The binder covered a largely nonpolar surface on a type II toxin-antitoxin system PemK/MazF family toxin from Faecalibaculum rodentium. The site took in a short helix, neighboring strands and loops, and the target's C-terminal tail. The binder was an 84-residue helical minibinder that laid its second helix across this surface.

Target sequence: MNKLLFHPGDIIANVNFSPVTGHEQAKIRPALIVSSADYQRLTGLCVVVPISSNTKPYPMHVPLDERTSTYGCIYAEHPRAMDLVARQAVKKEECPQDILDEVLKRVALIFPNTSYDID

Starting binder, the first working design: DYNFNFAEIGHEVEGDEELSEIFNGFILAILHAFLKNKGNMKALLKEMVKLAKKLIKKLEKAGASKKALRLAREQLRKIEKAAQ

Co-folded model of the target and the binder:
Amino acid sequence: MNKLLFHPGDIIANVNFSPVTGHEQAKIRPALIVSSADYQRLTGLCVVVPISSNTKPYPMHVPLDERTSTYGCIYAEHPRAMDLVARQAVKKEECPQDILDEVLKRVALIFPNTSYDID
Amino acid sequence: DYNFNFAEIGHEVEGDEELSEIFNGFILAILHAFLKNKGNMKALLKEMVKLAKKLIKKLEKAGASKKALRLAREQLRKIEKAAQ
Repeated sequence: MNKLLFHPGDIIANVNFSPVTGHEQAKIRPALIVSSADYQRLTGLCVVVPISSNTKPYPMHVPLDERTSTYGCIYAEHPRAMDLVARQAVKKEECPQDILDEVLKRVALIFPNTSYDID
Repeated sequence: DYNFNFAEIGHEVEGDEELSEIFNGFILAILHAFLKNKGNMKALLKEMVKLAKKLIKKLEKAGASKKALRLAREQLRKIEKAAQ
């Protein structure tokens, strides 16, 4: 069976965002894929951002609207690397392109502040 | 054609919050390099060598297991070979 590839804008249901050492319960949330299939082929991983039902307005949060069955805001400030194939992730729906574009703008703001910058 | 597997490193460190954040930062830095070097695989691979070396240093400093470090070094060697 061929590995499933994920594309930017794919919404995945029931993703565990918290590898909690010594804790039995993890935060299960929907997730938005922000990495490309080419990135996944290269690395074996996807980069995702969580979707939370906590819709308190913040500059880094992007609300979903009635065009998706998934409810909440996309937390663009929390990008996470995941092996979605190993987690048996299933695409639920697609995020509207305008919302995805707003998320990508916010994710791009994170890159200059990583501790991996070259001096 | 390239089939790097960073996921094994992620699985090895996912039980430790500090190590997981170090690994997550590495994958985000790879994503940034991927987007910055669009269409230039040679430049991307050379940047990935530098990032993998930083990952190993950060994991060592944070006390990562010998297995995690071995997995990370295996990927570094693959990236170095591909960057040739």

The structures and the effect of every edit were computed predictions, not measurements.

## Mutant 1: N24E

Binder N24, in helix 2, hydrogen-bonded to the backbone of target P79 and A81 and rested against R80. Against the target, the N24E form was predicted to perform far worse than the working design. No reliable pose emerged. Glutamate cannot donate hydrogen bonds as an amide does, so it probably failed to match the target backbone.

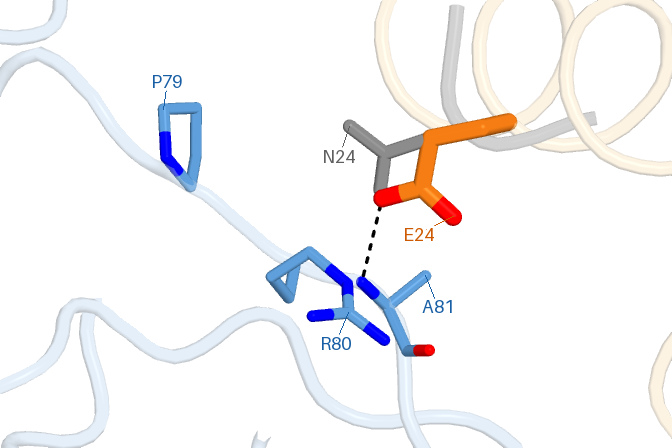
N24E beside target P79, R80 and A81, with the old side chain gray, the new one orange and target residues blue. Throughout, dashed lines are the polar contacts of just the one model drawn; only those that persist from model to model count as bonds in the text.

## Mutant 2: F23L

Binder F23, in helix 2, lay against target L45. In the prediction, the F23L mutant looked like a large step backward. Leucine kept no steady contact, suggesting that the ring's reach was needed.

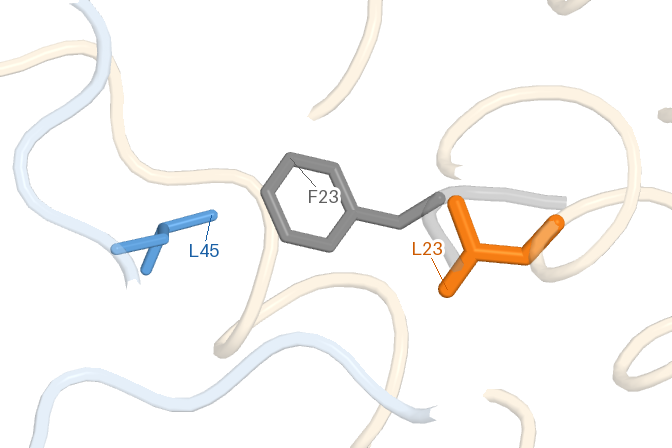
F23L with target L45.

## Mutant 3: N5T

N5, in the binder's opening loop, had no consistent partner on the target. N5T left predicted affinity about unchanged. Threonine found no partner either, and the working design kept asparagine.

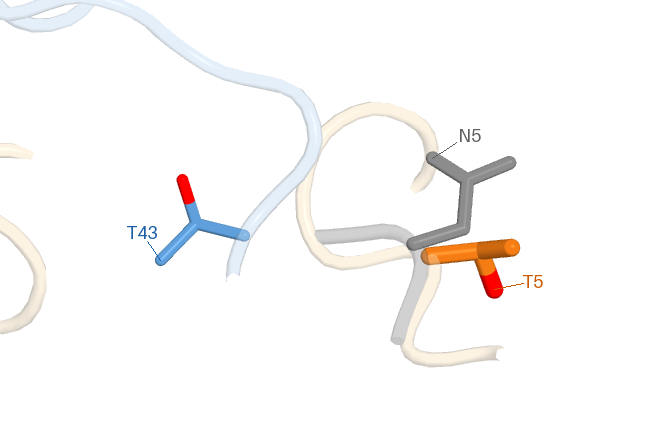
N5T near target T43.

## Mutant 4: K58E

Binder K58, in helix 3, hydrogen-bonded to the backbone and side chain of target S115 and leaned on S115 and Y116. In the K58E variant, modelled binding was far weaker than in the working design. Glutamate made no lasting contact, and binder I22, F26 and A29 all lost target Y116. The lysine probably held the target's acidic tail in place, which a negative charge would do poorly.

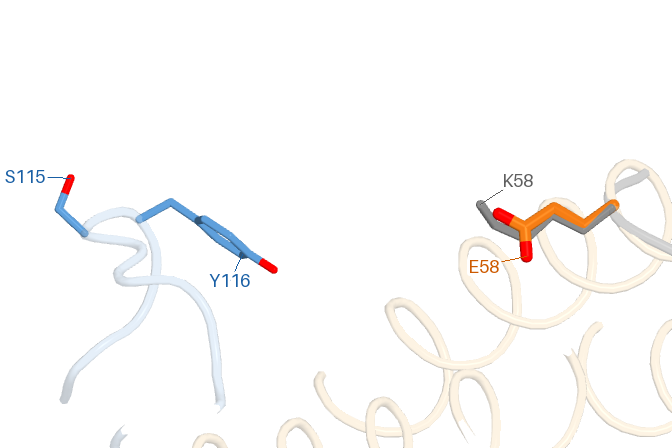
K58E with target S115 and Y116.

## Mutant 5: F6M

Binder F6, in helix 1, touched target T43. The F6M form was predicted to perform on a par with the working design and was not kept. Methionine preserved the contact and gained a backbone-to-backbone hydrogen bond with that threonine, so the ring seemed dispensable.

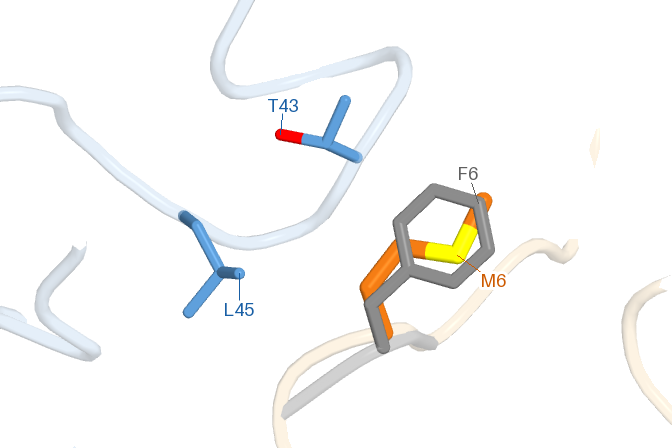
F6M with target T43 and L45.

## Mutant 6: L28M

Binder L28, in helix 2, sat against target P79. As modelled, the L28M mutant looked like a major setback. The binder could not be placed with confidence, leaving no contacts to explain the result. A longer, more flexible chain may have fitted this spot less well.

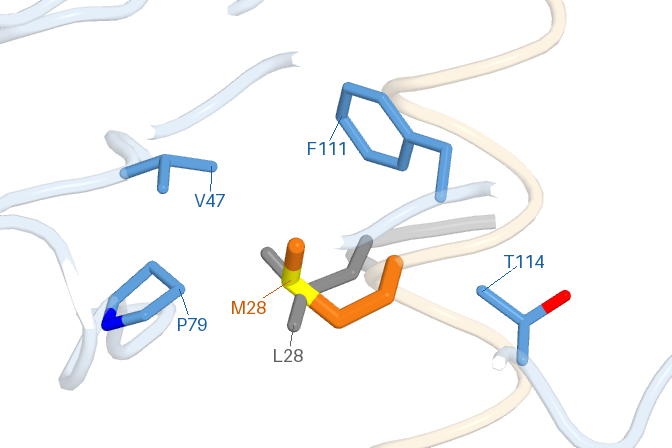
L28M with target V47, P79, F111 and T114.

## Mutant 7: A7L

Binder A7, in helix 1, met target L45 and D83. A7L sharply lowered predicted affinity. Leucine touched the same residues, so the contacts did not explain the loss, though crowding was a possibility.

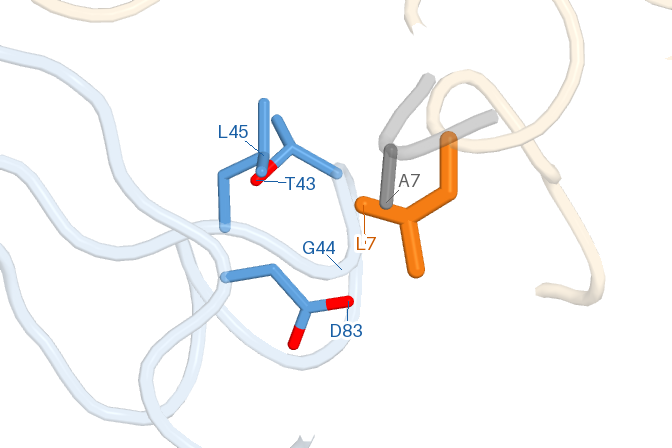
A7L with target T43, G44, L45 and D83.

## Mutant 8: L31I

Binder L31, in helix 2, nestled among target Y39, V47 and F111. In the L31I variant, computed binding was much weaker than in the working design. There was no dependable pose. Isoleucine branches next to the backbone, which may have suited neither the helix nor this hydrophobic pocket.

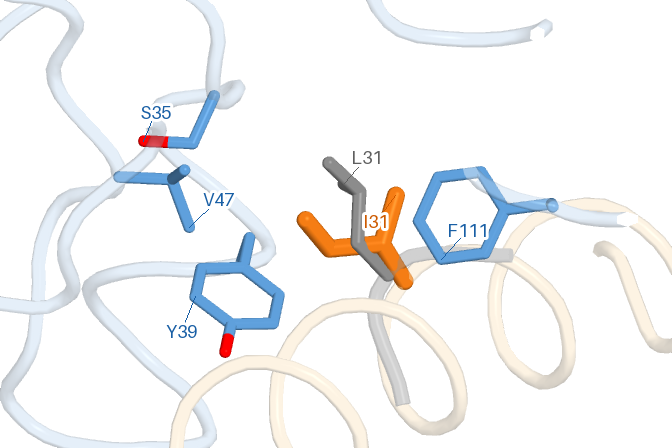
L31I with target S35, Y39, V47 and F111.

## Mutant 9: L55F

Binder L55, in helix 3, only grazed target Y116. Against the target, the L55F form was predicted to perform better than the working design. Phenylalanine settled against the tyrosine, probably because its larger ring closed a gap. L55F was carried forward.

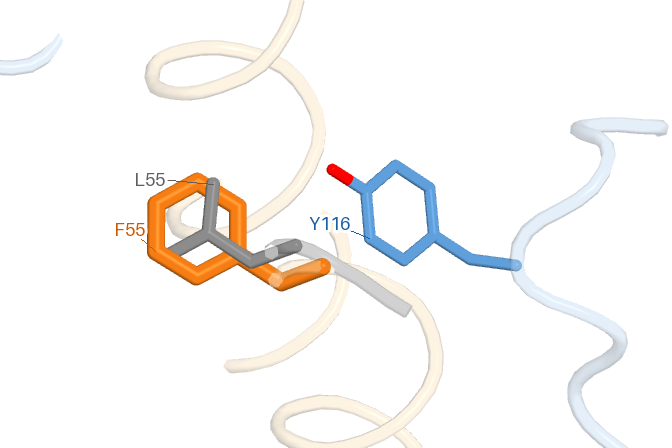
L55F with target Y116.

## Mutant 10: K54E

In the design carrying L55F, K54 of binder helix 3 rested on target Y116. The K54E mutant looked like a large step backward in the prediction. Glutamate had no steady contact, the pose shifted, and binder I22, F26 and A29 lost target Y116. In this background, the hold on the tail apparently could not withstand the charge reversal.

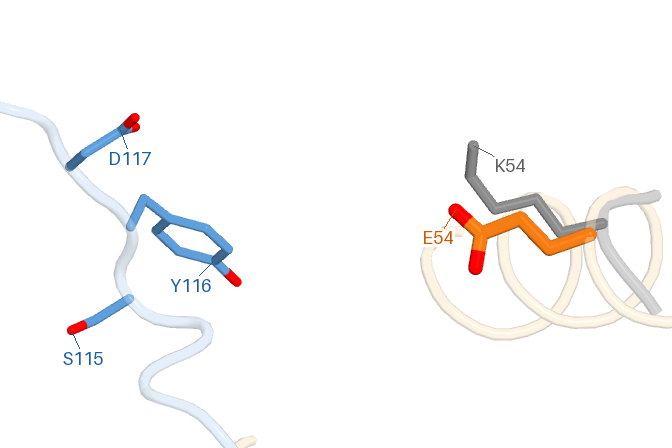
K54E with target S115, Y116 and D117.

## Mutant 11: I27M

Binder I27, in helix 2, touched target Y39, L45 and A81, and its backbone hydrogen-bonded to Y39. I27M greatly raised predicted affinity. Methionine kept those contacts and reached target T43, while binder A7 lost target D83. The gain could have come from the extra reach or from removing an awkward branch beside the backbone. I27M joined L55F in the working design.

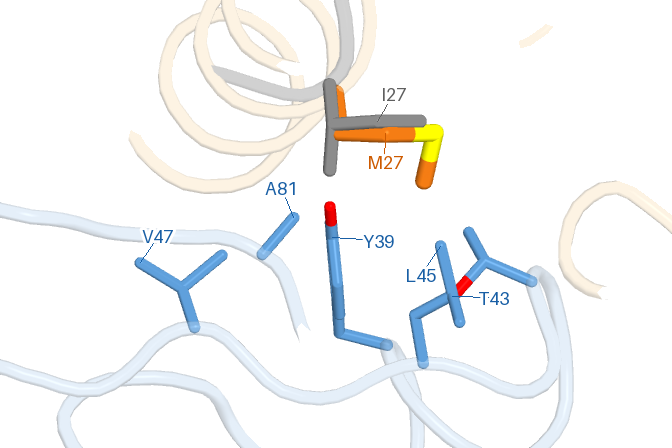
I27M with target Y39, T43, L45, V47 and A81.

## Mutant 12: K54E on the new background

With L55F+I27M in place, binder K54 touched target Y116 and I118 and hydrogen-bonded to the backbone of D117. In this K54E variant, modelled binding was about as strong as in the working design. Glutamate again made no stable contact. Binder I22 and F26 lost target Y116, and binder K58 lost its bond to the backbone of target S115. A better fit at binder position 27 may have made such losses affordable. Lysine stayed.

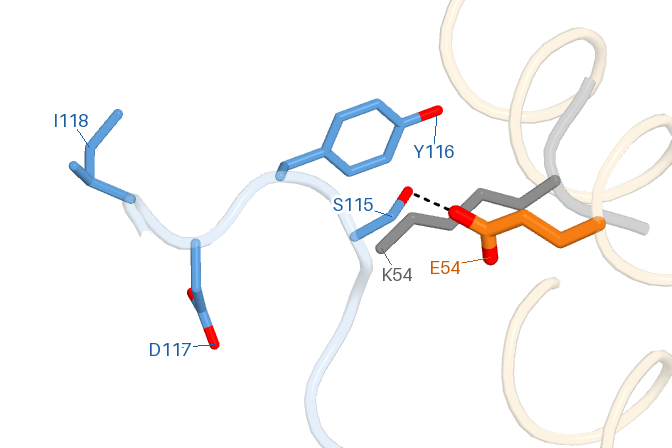
K54E with target S115, Y116, D117 and I118.

## Mutant 13: A29M

Binder A29, in helix 2, lay against target Y116. The A29M form was expected to perform on a par with the working design and was set aside. Methionine also reached target F111 and P112, but the cost of ordering a flexible chain may have offset that packing.

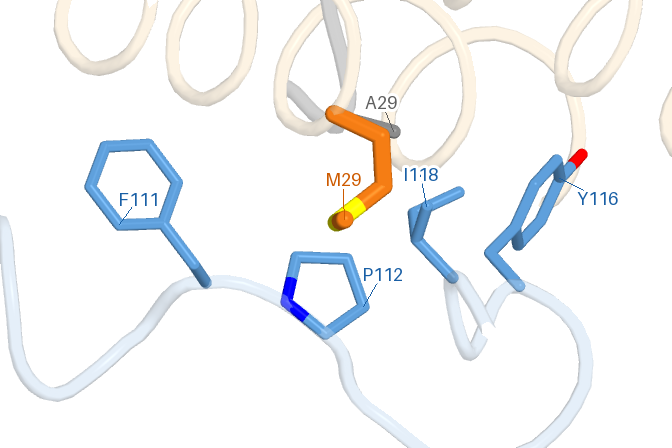
A29M with target F111, P112, Y116 and I118.

## Mutant 14: F4P

F4, in the binder's opening loop, touched target L42. As computed, the F4P mutant looked like a wash and was not adopted. Proline kept the contact. Binder Y2 and M48 left target L42 as binder M41 met it, binder N3 hydrogen-bonded to the backbone of target R41, and binder A7 regained target D83. These exchanges probably balanced out.

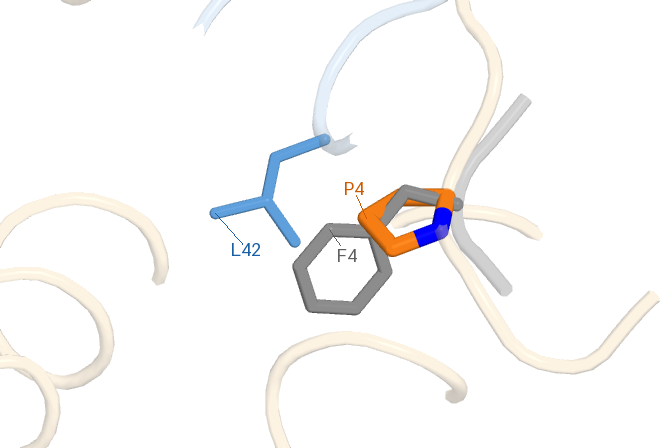
F4P with target L42.

## Mutant 15: M27G

Binder M27 contacted target Y39, T43, L45 and A81. M27G left predicted affinity about unchanged, and methionine stayed. Glycine retained only the backbone hydrogen bond to target Y39. Binder F4 gained a backbone bond with target L42, binder F6 and A7 picked up target L45 and D83 respectively, and binder Y2 lost target L42. The new contacts may have compensated, but the result suggested that I27M owed more to removing isoleucine than to methionine's packing.

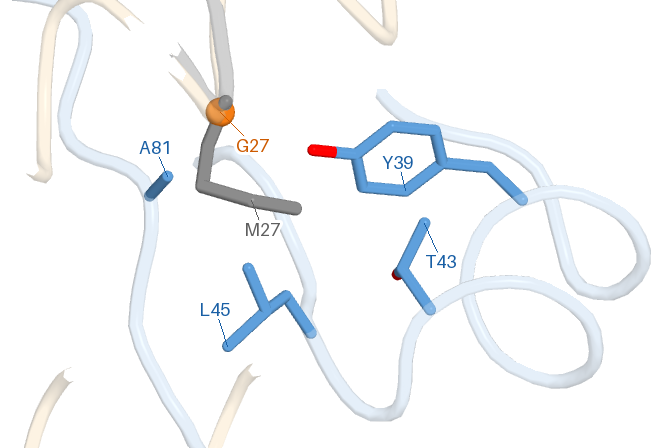
M27G with target Y39, T43, L45 and A81.

## Mutant 16: F34L

Binder F34, in helix 2, covered target D38, Y39 and L42. In the F34L variant, predicted binding was about as strong as in the working design, which kept F34. Leucine touched only target Y39, while binder A7 regained target D83 and binder Y2 lost target L42. The ring's wider coverage seemed to add little.

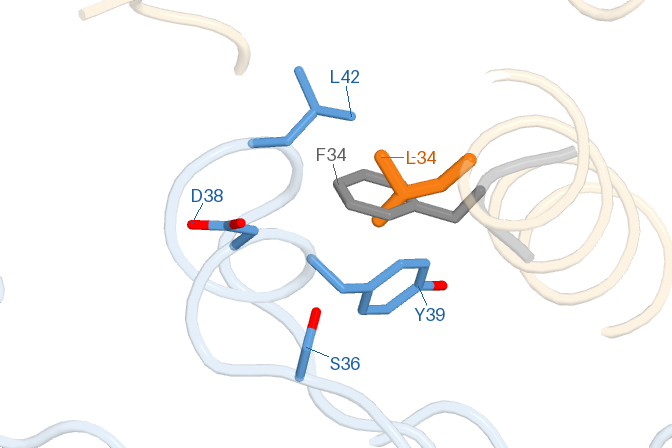
F34L with target S36, D38, Y39 and L42.

## Mutant 17: K50S

Binder K50, in helix 3, leaned on target I118. The modelled K50S form performed about as well as the working design and was not retained. Serine made no steady contact, binder K58 stopped packing against target S115, and binder A7 regained target D83. This lysine's contact was probably peripheral.

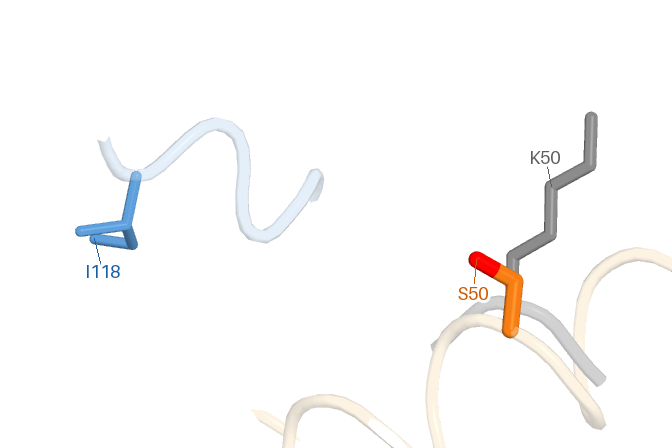
K50S with target I118.

## Mutant 18: I22V

Binder I22, in helix 2, hydrogen-bonded through its backbone to target Y116. The I22V mutant looked like a wash in the prediction, and isoleucine stayed. Valine made the same bond, as would be expected of a backbone interaction.

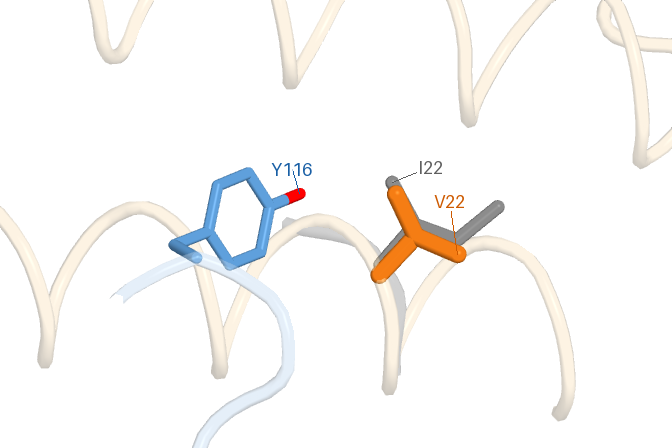
I22V with target Y116.

## Mutant 19: L28W

Binder L28 now sat against both V47 and P79 of the target. L28W steeply lowered predicted affinity and was dropped. Tryptophan touched target P79, V107, I110 and F111 but not V47. Binder L31 and L35 lost target F111, and binder E21 lost its salt bridge to target R80. The bulky ring probably displaced its neighbors. Together with L28M, this pointed to a site shaped for leucine.

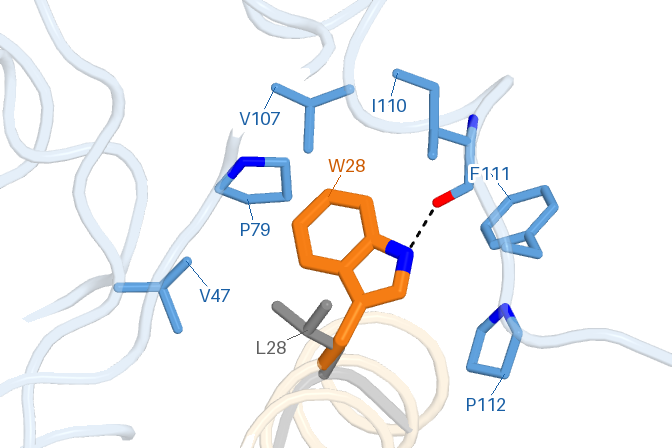
L28W with target V47, P79, V107, I110, F111 and P112.

## The final design and what the predictions favored

The best design was L55F+I27M. It was predicted to bind far better than the start, with a confidently modelled interface.

Final sequence: DYNFNFAEIGHEVEGDEELSEIFNGFMLAILHAFLKNKGNMKALLKEMVKLAKKFIKKLEKAGASKKALRLAREQLRKIEKAAQ

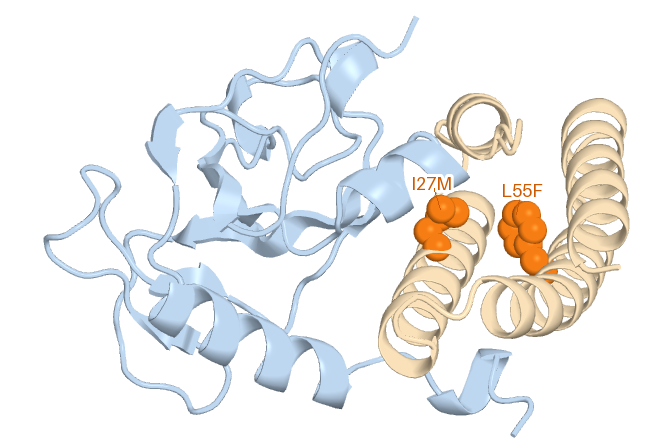
The final complex, with the target pale blue, the binder pale orange and the side chains changed by L55F+I27M as orange spheres.

The predictions favored a closely fitted second helix, with binder F23 on target L45, an amide at binder 24 for the backbone of target P79 and A81, and leucines at binder 28 and 31 against target Y39, V47, P79 and F111. At binder 27, methionine far outdid isoleucine, although glycine served about as well as methionine.

On the target's tail, they favored an aromatic ring at binder 55 against target Y116 and lysine at binder 58 against target S115. Lysine was also the safer choice at binder 54, where glutamate was tolerated only after I27M. Binder positions 4, 5, 6, 22, 29, 34 and 50 each accepted the one substitution tried, without clear gain.

The predictions argued against glutamate at binder 24 or 58, added bulk at 7 or 28, a shorter side chain at 23, and isoleucine at 27 or 31. Shape and hydrogen-bond matching appeared to matter more to this target than how many of its residues a side chain touched.